The target was the EfeO-type cupredoxin-like domain-containing protein of Ammoniphilus oxalaticus, possibly a single domain of it.

Target sequence: MEAAQPKIIVMSEQGFIPQQMAFKKGAQVELIVHNQGKLARRFVIPGFAVTSPFLMEGEMASIRFIPNQTGSFPIQGATSHTAEDPLIGSFVITE

Starting minibinder sequence: MIVTEKDAKIYDNLDKEPGLAPFAFLDGVDGDTSLFALAKKVSEDSDEFYVRLYEITKNDVEVKKVAKVKGLAEARKAMLKLMNEYLNQ

Modelled complex:
Amino acid sequence: MEAAQPKIIVMSEQGFIPQQMAFKKGAQVELIVHNQGKLARRFVIPGFAVTSPFLMEGEMASIRFIPNQTGSFPIQGATSHTAEDPLIGSFVITE
Amino acid sequence: MIVTEKDAKIYDNLDKEPGLAPFAFLDGVDGDTSLFALAKKVSEDSDEFYVRLYEITKNDVEVKKVAKVKGLAEARKAMLKLMNEYLNQ
């Protein structure tokens, strides 16, 4: 049984790349999150209770989840630095 | 241009994931463009890997090349091979 192709999302200095991604409800997603920015950041999808470890510059994490609701869900690249806003993007889940 | 392991940044935090291999990353190829190669086992019990080359631009990530190889050593070589093929085509 062949594994699904991983999807890549990048946390960059300028934001998420891509800023929006689409997935099918009920299909397992294998997501690789890569931090190209200078600040350590944690990837978060609040709507699916998904959280990565803090990723330093150059690091990445593999996240697997199954989206169980359709809709548009915010994603965040959260930082511990109080002066810095999180990166913001979205995942769109369709039938 | 010839890309070697000395030119590529290797990210080790994924080396413990089942079926993933450490990968090569080459930054700044054409201004804001980066290349990302990832090897993943075809299945948990397989000794074969899919090796995929992703191009990261300012706004998008796209798969540009795919290869299937046998063994981790061949997968690591394929990561650089795909980068060089893409850069010199």

All structures and effects described here were computational predictions, and none was tested by experiment.

Round 1 introduced F25L, K40R and I56F into the starting binder, the initial reference. F25 had packed on target Q36 and I56 on target V10 and I17, while K40 had lain against target P6 and formed a salt bridge with E30, close to the like-charged R64. Scored against the target, the variant showed a large loss in predicted affinity. No reliable bound pose emerged, so the responsible mutation could not be identified.

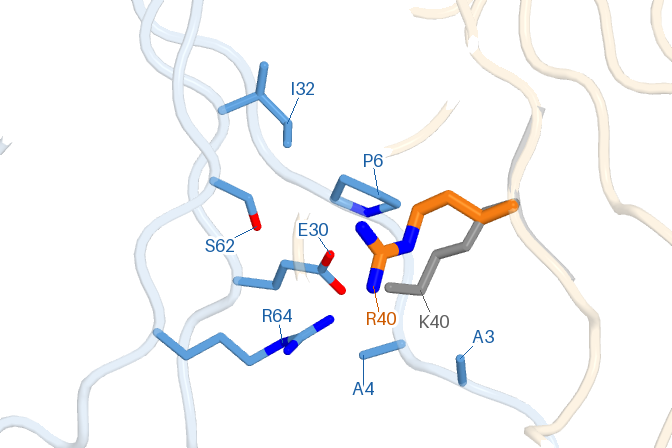
K40R near target P6, E30 and R64, with the variant overlaid on the reference pose (old side chain gray, new orange, target residues blue). Only one of the repeated predictions is pictured each time, with dashes for its possible hydrogen bonds; the text follows the consensus of the predictions, so the two can differ.

Round 2 combined L20R, V42L, R52K and Y54M. L20 had grazed target E30, I32 and S62; V42 had touched target E2 and made a backbone hydrogen bond with A3; R52 had rested on target Q5; and Y54 had packed on target I8 while hydrogen-bonding to the P6 backbone. This binder was predicted to bind far more loosely. It could not be placed with confidence. Methionine lacks the tyrosine hydroxyl, so loss of that hydrogen bond was one possible cause.

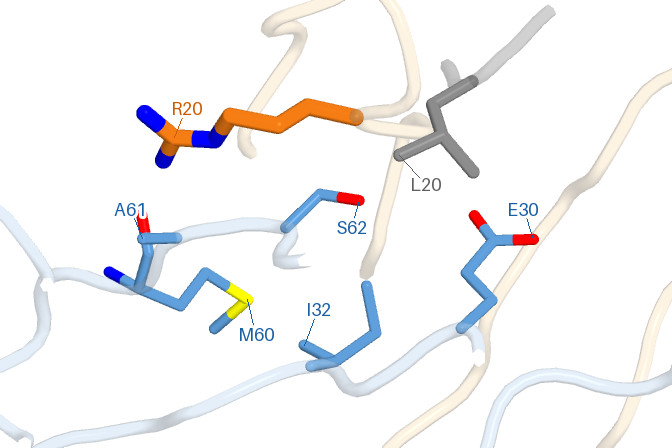
L20R near target E30, I32 and S62, overlaid on the reference pose.

Round 3 made N13L, I56G and K58R. N13 had contacted target M60, I56 had covered target V10 and I17, and K58 had brushed I17. Together, the mutations were a major setback for predicted binding. The pose became uncertain. Glycine may have left the hydrophobic patch uncovered and destabilized the binder's fourth strand.

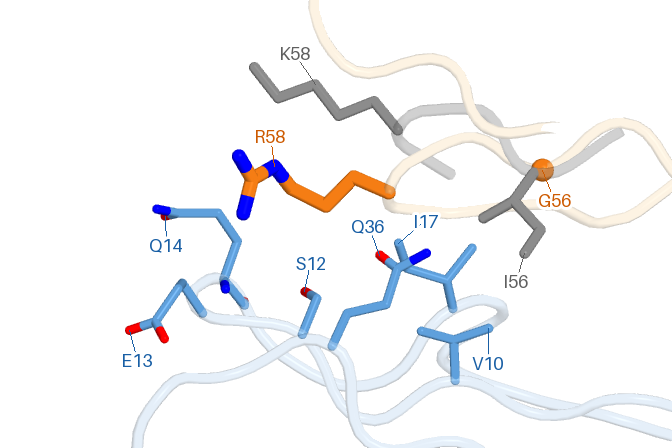
I56G and K58R near target V10 and I17, overlaid on the reference pose.

Round 4 tested L14V, S34I and K40R. L14 had lacked a steady target contact, S34 had only grazed target Q36, and K40 had paired with target E30. In predicted binding, the advantage went to the reference by a wide margin. No dependable pose was found. K40R, shared with round 1, may have fitted poorly so near the positive charge of target R64.

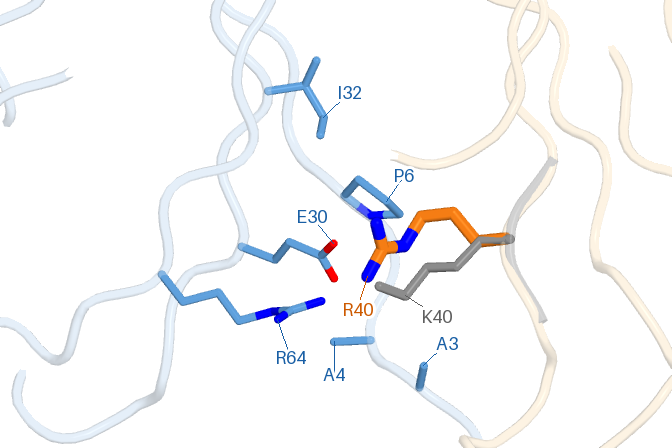
K40R near target P6, E30 and R64, overlaid on the reference pose.

Round 5 brought L14I, R52K and K58R. L14 had made no stable contact, R52 had packed on target Q5, and K58 had lightly touched target I17. The variant registered a loss in computed affinity. It adopted a different pose, with K52 forming a salt bridge to target D85, R58 skimming target Q19 and Q20, and I14 still unengaged. The new ion pair apparently did not compensate for leaving the original arrangement.

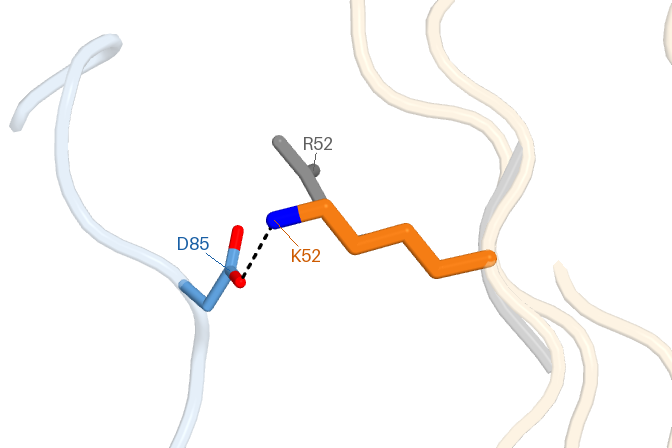
R52K near target D85, with the old binder overlaid on the new pose.

Round 6 comprised S34I, Y50D and R52Y. S34 had been marginally in contact with target Q36, Y50 had packed on and hydrogen-bonded to target E2, and R52 had lain against target Q5. The resulting binder was expected to bind more loosely. Y52 reached both Q5 and P6 of the target, and I34 grazed I17 and Q36, but D50 held no steady contact. Binder K40 also lost its packing on target E30, as did binder V61 on target I17. A short, acidic aspartate was probably a poor partner for target E2.

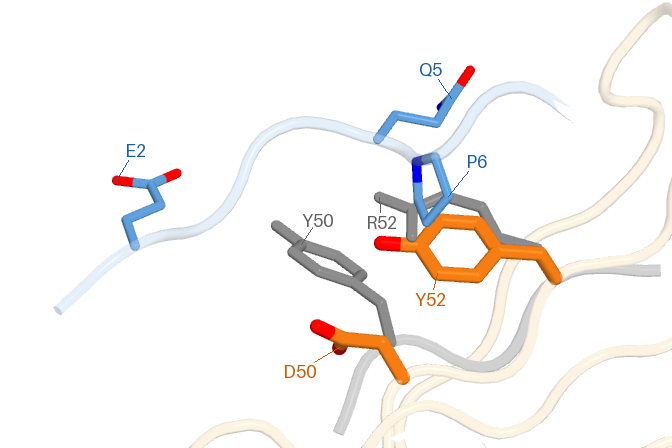
R52Y and Y50D near target E2, Q5 and P6.

Round 7 introduced N13S, G31D, Y50D and M79A. N13 had touched target M60 and Y50 had engaged target E2, whereas G31 and the helix residue M79 had no lasting target contacts. In this binder, the set was a severe setback for modelled binding. No credible pose resulted. Y50D was again a suspect, although the mutations away from the interface could have disturbed the fold.

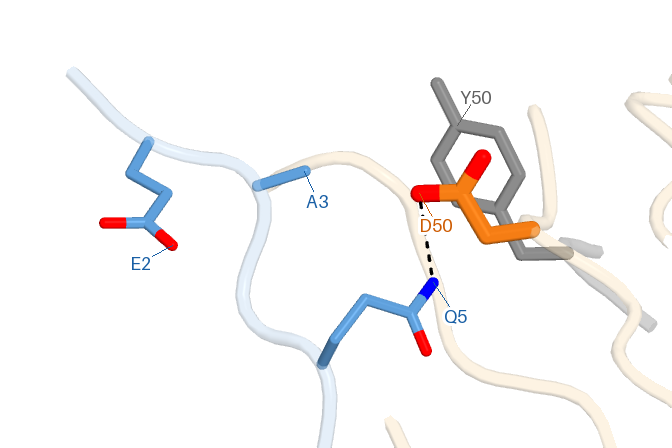
Y50D near target E2, A3 and Q5.

Round 8 applied N13L, F23Y and F25A. N13 and F23 had both packed on target M60, and F25 on target Q36. The predicted binding comparison strongly favored the reference. The model could not settle on a complex, leaving the cause unclear.

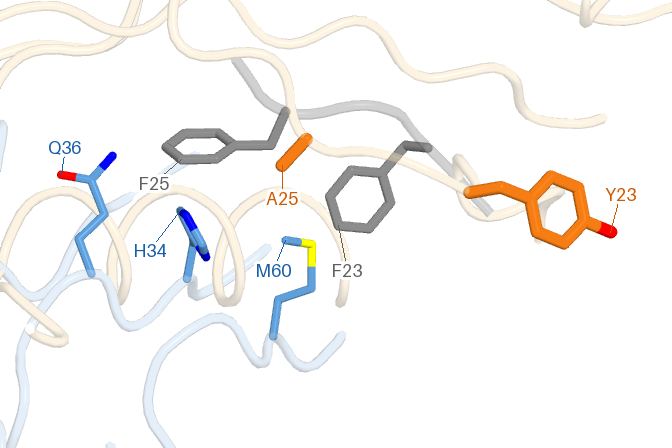
F23Y and F25A near target H34, Q36 and M60, overlaid on the reference pose.

Round 9 combined F36Y, R52E, Y54F and V63L. F36 and Y54 had packed on target I8, with Y54 also bonded to the target P6 backbone; R52 had contacted target Q5, which V63 only brushed. Against the target, the variant showed a steep drop in predicted affinity. Its placement was unreliable. As in round 2, position 54 had lost its hydrogen-bonding group, while F36Y added a hydroxyl near a nonpolar surface. Either could have contributed.

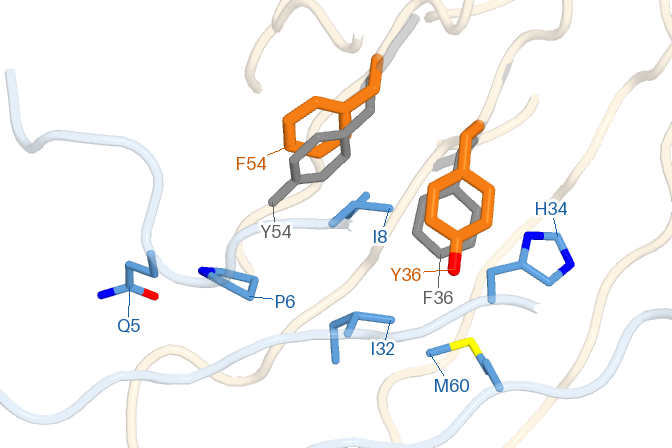
F36Y and Y54F near target P6, I8 and M60.

Round 10 made R52Y, Y54E and I56V. R52 had rested on target Q5, Y54 had engaged the target P6 backbone and I8, and I56 had packed on target V10 and I17. This binder was predicted to bind more tightly, and it became the reference. In a shifted pose, Y52 spanned target Q5 and P6, E54 packed on target I8 and hydrogen-bonded to its backbone, and V56 met target I17 and P18. Binder L20 gained target M60 and binder F23 gained target I8 and H34, while binder V61 left target I8 and I17. The broad ring at 52 and a polar bond at 54 plausibly helped. Unlike in round 6, Y52 was accompanied by Y50.

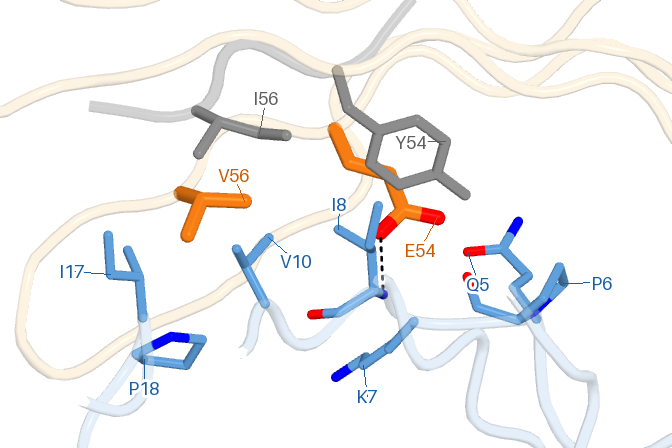
Y54E and I56V near target P6, I8, V10, I17 and P18.

Round 11 tested F25Y, V61I and V63L on the new reference. F25 had packed on target Q36, V61 on target K7, P18 and M21, and V63 on target Q5. These mutations were a substantial setback for computed binding. No trustworthy pose remained. Each enlarged a contacting side chain, so crowding was a possible explanation.

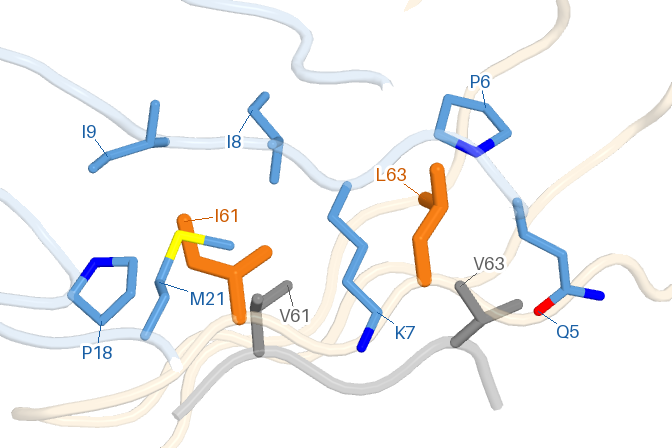
V61I and V63L near target Q5, K7, P18 and M21, overlaid on the reference pose.

Round 12 brought N13M, F23N and V66L. N13 had contacted target M60, F23 had packed on target I8, H34 and M60, and V66 had skimmed target Q5. For predicted binding, the reference came out far ahead. The binder's position could not be resolved. A small polar residue at 23 may have suited this largely nonpolar patch poorly, though position 13 had also changed.

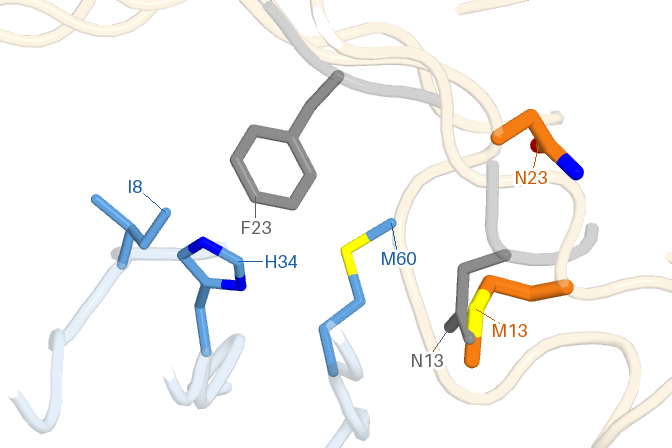
F23N and N13M near target I8, H34 and M60, overlaid on the reference pose.

Round 13 comprised F25W, F36I and E54Y. F25 had touched target Q36, F36 had packed on target I8 and V10, and E54 had bonded to and packed on I8. The variant showed a gain in predicted affinity and replaced the reference. The pose shifted again: W25 spread over target H34, Q36, E57 and G58, I36 packed on target I8 and H34, and the restored Y54 bonded to the target P6 backbone while packing on I8. Binder S34 gained a hydrogen bond to target Q36, and binder Y50 and V56 gained packing on target E2 and V10, respectively. Binder Y11, L20 and F23 lost target H34, M60 and I8, respectively. The smaller residue at 36 may have let the sheet seat better, but no mutation was isolated.

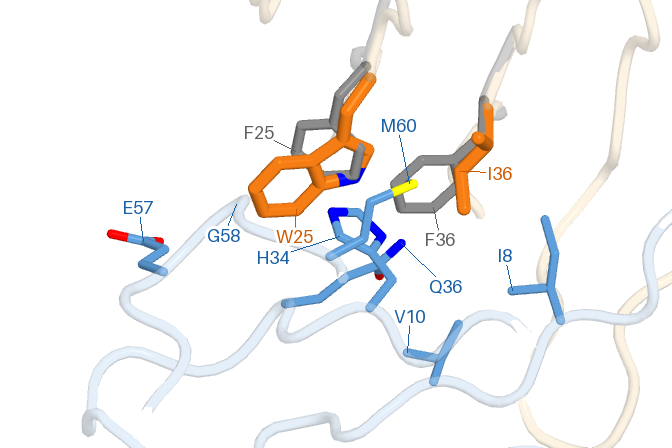
F36I and F25W near target I8, H34, Q36, E57 and G58, with the old binder overlaid on the new pose.

Round 14 introduced F23L, W25F, D27L and N59K. F23 had packed on target H34 and M60, and W25 on target H34, Q36, E57 and G58; D27 had no steady contact, and N59 had grazed target I17 and P18. The binder was expected to bind more tightly and was carried forward as the reference. L23, F25 and L27 made no steady target contacts, and K59 remained peripheral. Binder Y11, however, now hydrogen-bonded to the target G58 backbone and packed on E59 and M60. Binder E17, I36 and V56 lost target S62, H34 and I17, respectively. The new residues' own contacts did not explain the gain; smaller side chains at 23 and 25 perhaps allowed Y11 to settle against the target strand.

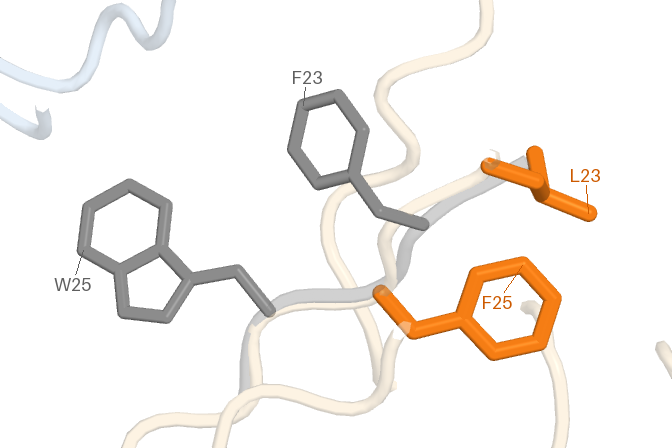
W25F and F23L, with the old binder overlaid on the new pose and no target residue close enough to be drawn.

Round 15 applied K9M, L26I, K58R and V61I. K9 had lightly touched target G58, L26 target H34 and M60, and K58 target I17, while V61 had packed on target I8, I17 and P18. The combination was a large setback for predicted binding. M9 packed on target G58, I26 and binder A24 on target M60, and I61 added target V10, with R58 still marginal. However, binder L14 lost its packing on target M60 and its backbone hydrogen bond with S62, and binder D15 lost its salt bridge to target R64. These loop contacts probably mattered more than the added packing.

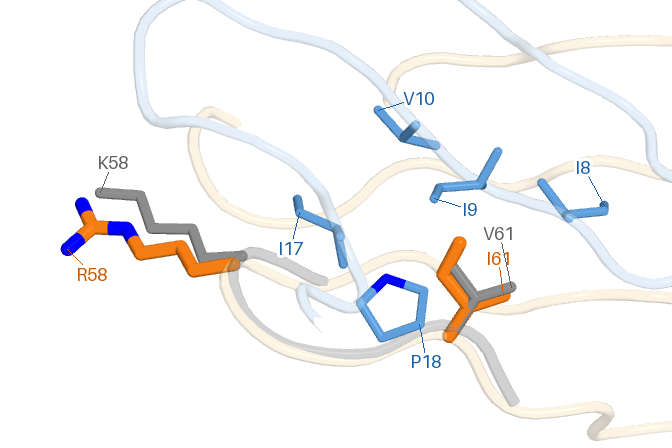
V61I and K58R near target I8, V10, I17 and P18.

Round 16 combined Y11H, Y50F and Y52L. Y11 had bonded to the target G58 backbone and packed on E59 and M60, Y50 had bonded to and packed on target E2, and Y52 had covered target Q5 and P6. In modelled binding, the advantage lay heavily with the reference. The pose shifted, H11 disengaged, F50 merely brushed target A3, and L52 kept only target Q5. Binder I36 regained target H34, but the same L14 and D15 contacts were lost. The tyrosines had probably supplied reach and hydrogen bonds that their replacements could not match.

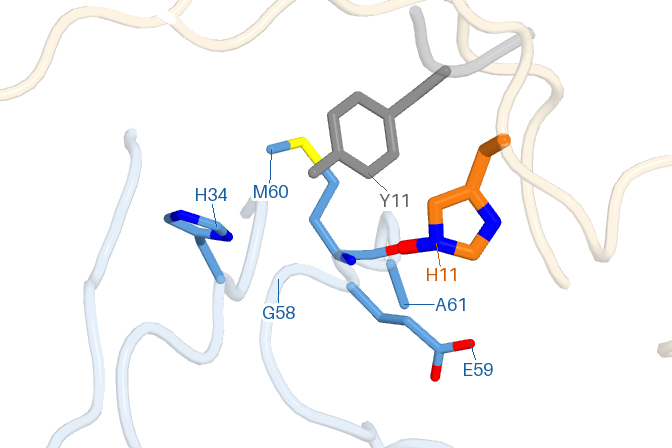
Y11H near target G58, E59 and M60.

The best design overall was that of round 14, which differed from the start by F23L, D27L, F36I, R52Y, I56V and N59K. Its interface was confidently modelled, and its predicted binding was far better than that of the start.

Final sequence: MIVTEKDAKIYDNLDKEPGLAPLAFLLGVDGDTSLIALAKKVSEDSDEFYVYLYEVTKKDVEVKKVAKVKGLAEARKAMLKLMNEYLNQ

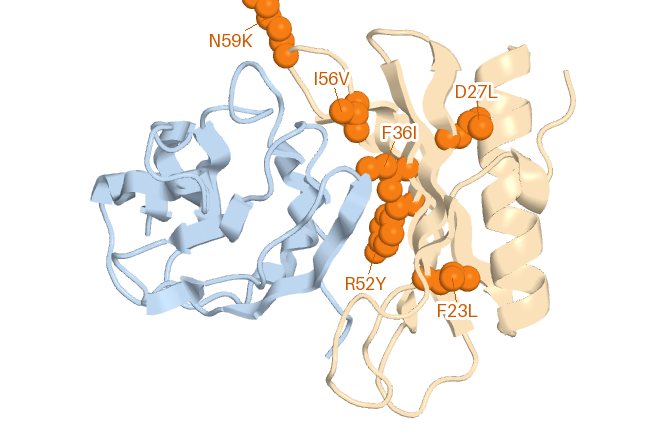
The final complex, with the target pale blue, the binder pale orange and side chains that differ from the start as orange spheres.

Because mutations always came in groups, the preferences at individual positions remained inferences. Along the target's N-terminal stretch, the predictions favored a row of binder tyrosines: Y50 bonding to E2, Y52 lying over Q5 and P6, and Y54 bonding to the P6 backbone beside I8. Glutamate at 54, which also made a backbone hydrogen bond, was tolerated. The target's hydrophobic surface at P6, I8, V10, I17 and P18 was best met by compact aliphatic side chains, namely binder I36, L38, V56 and V61, with V63 on target Q5. On the target strand from G58 to R64, the predictions favored binder Y11 at G58 to M60, L14 packing on M60 and pairing with the S62 backbone, and an acidic D15 opposite R64. Binder K40 supplied a salt bridge to target E30, and binder S34 a hydrogen bond to target Q36. Aromatic contacts from positions 23 and 25 were dispensable in the final pose.

The predictions disfavored variants that replaced Y11 or Y50, removed hydrogen bonding at 54, enlarged V61 or V63, placed glycine or phenylalanine at 56, or carried arginine at 40 or 58. Every variant that altered N13 also fared poorly, and extra packing was not favored when it came at the expense of the L14 and D15 loop contacts.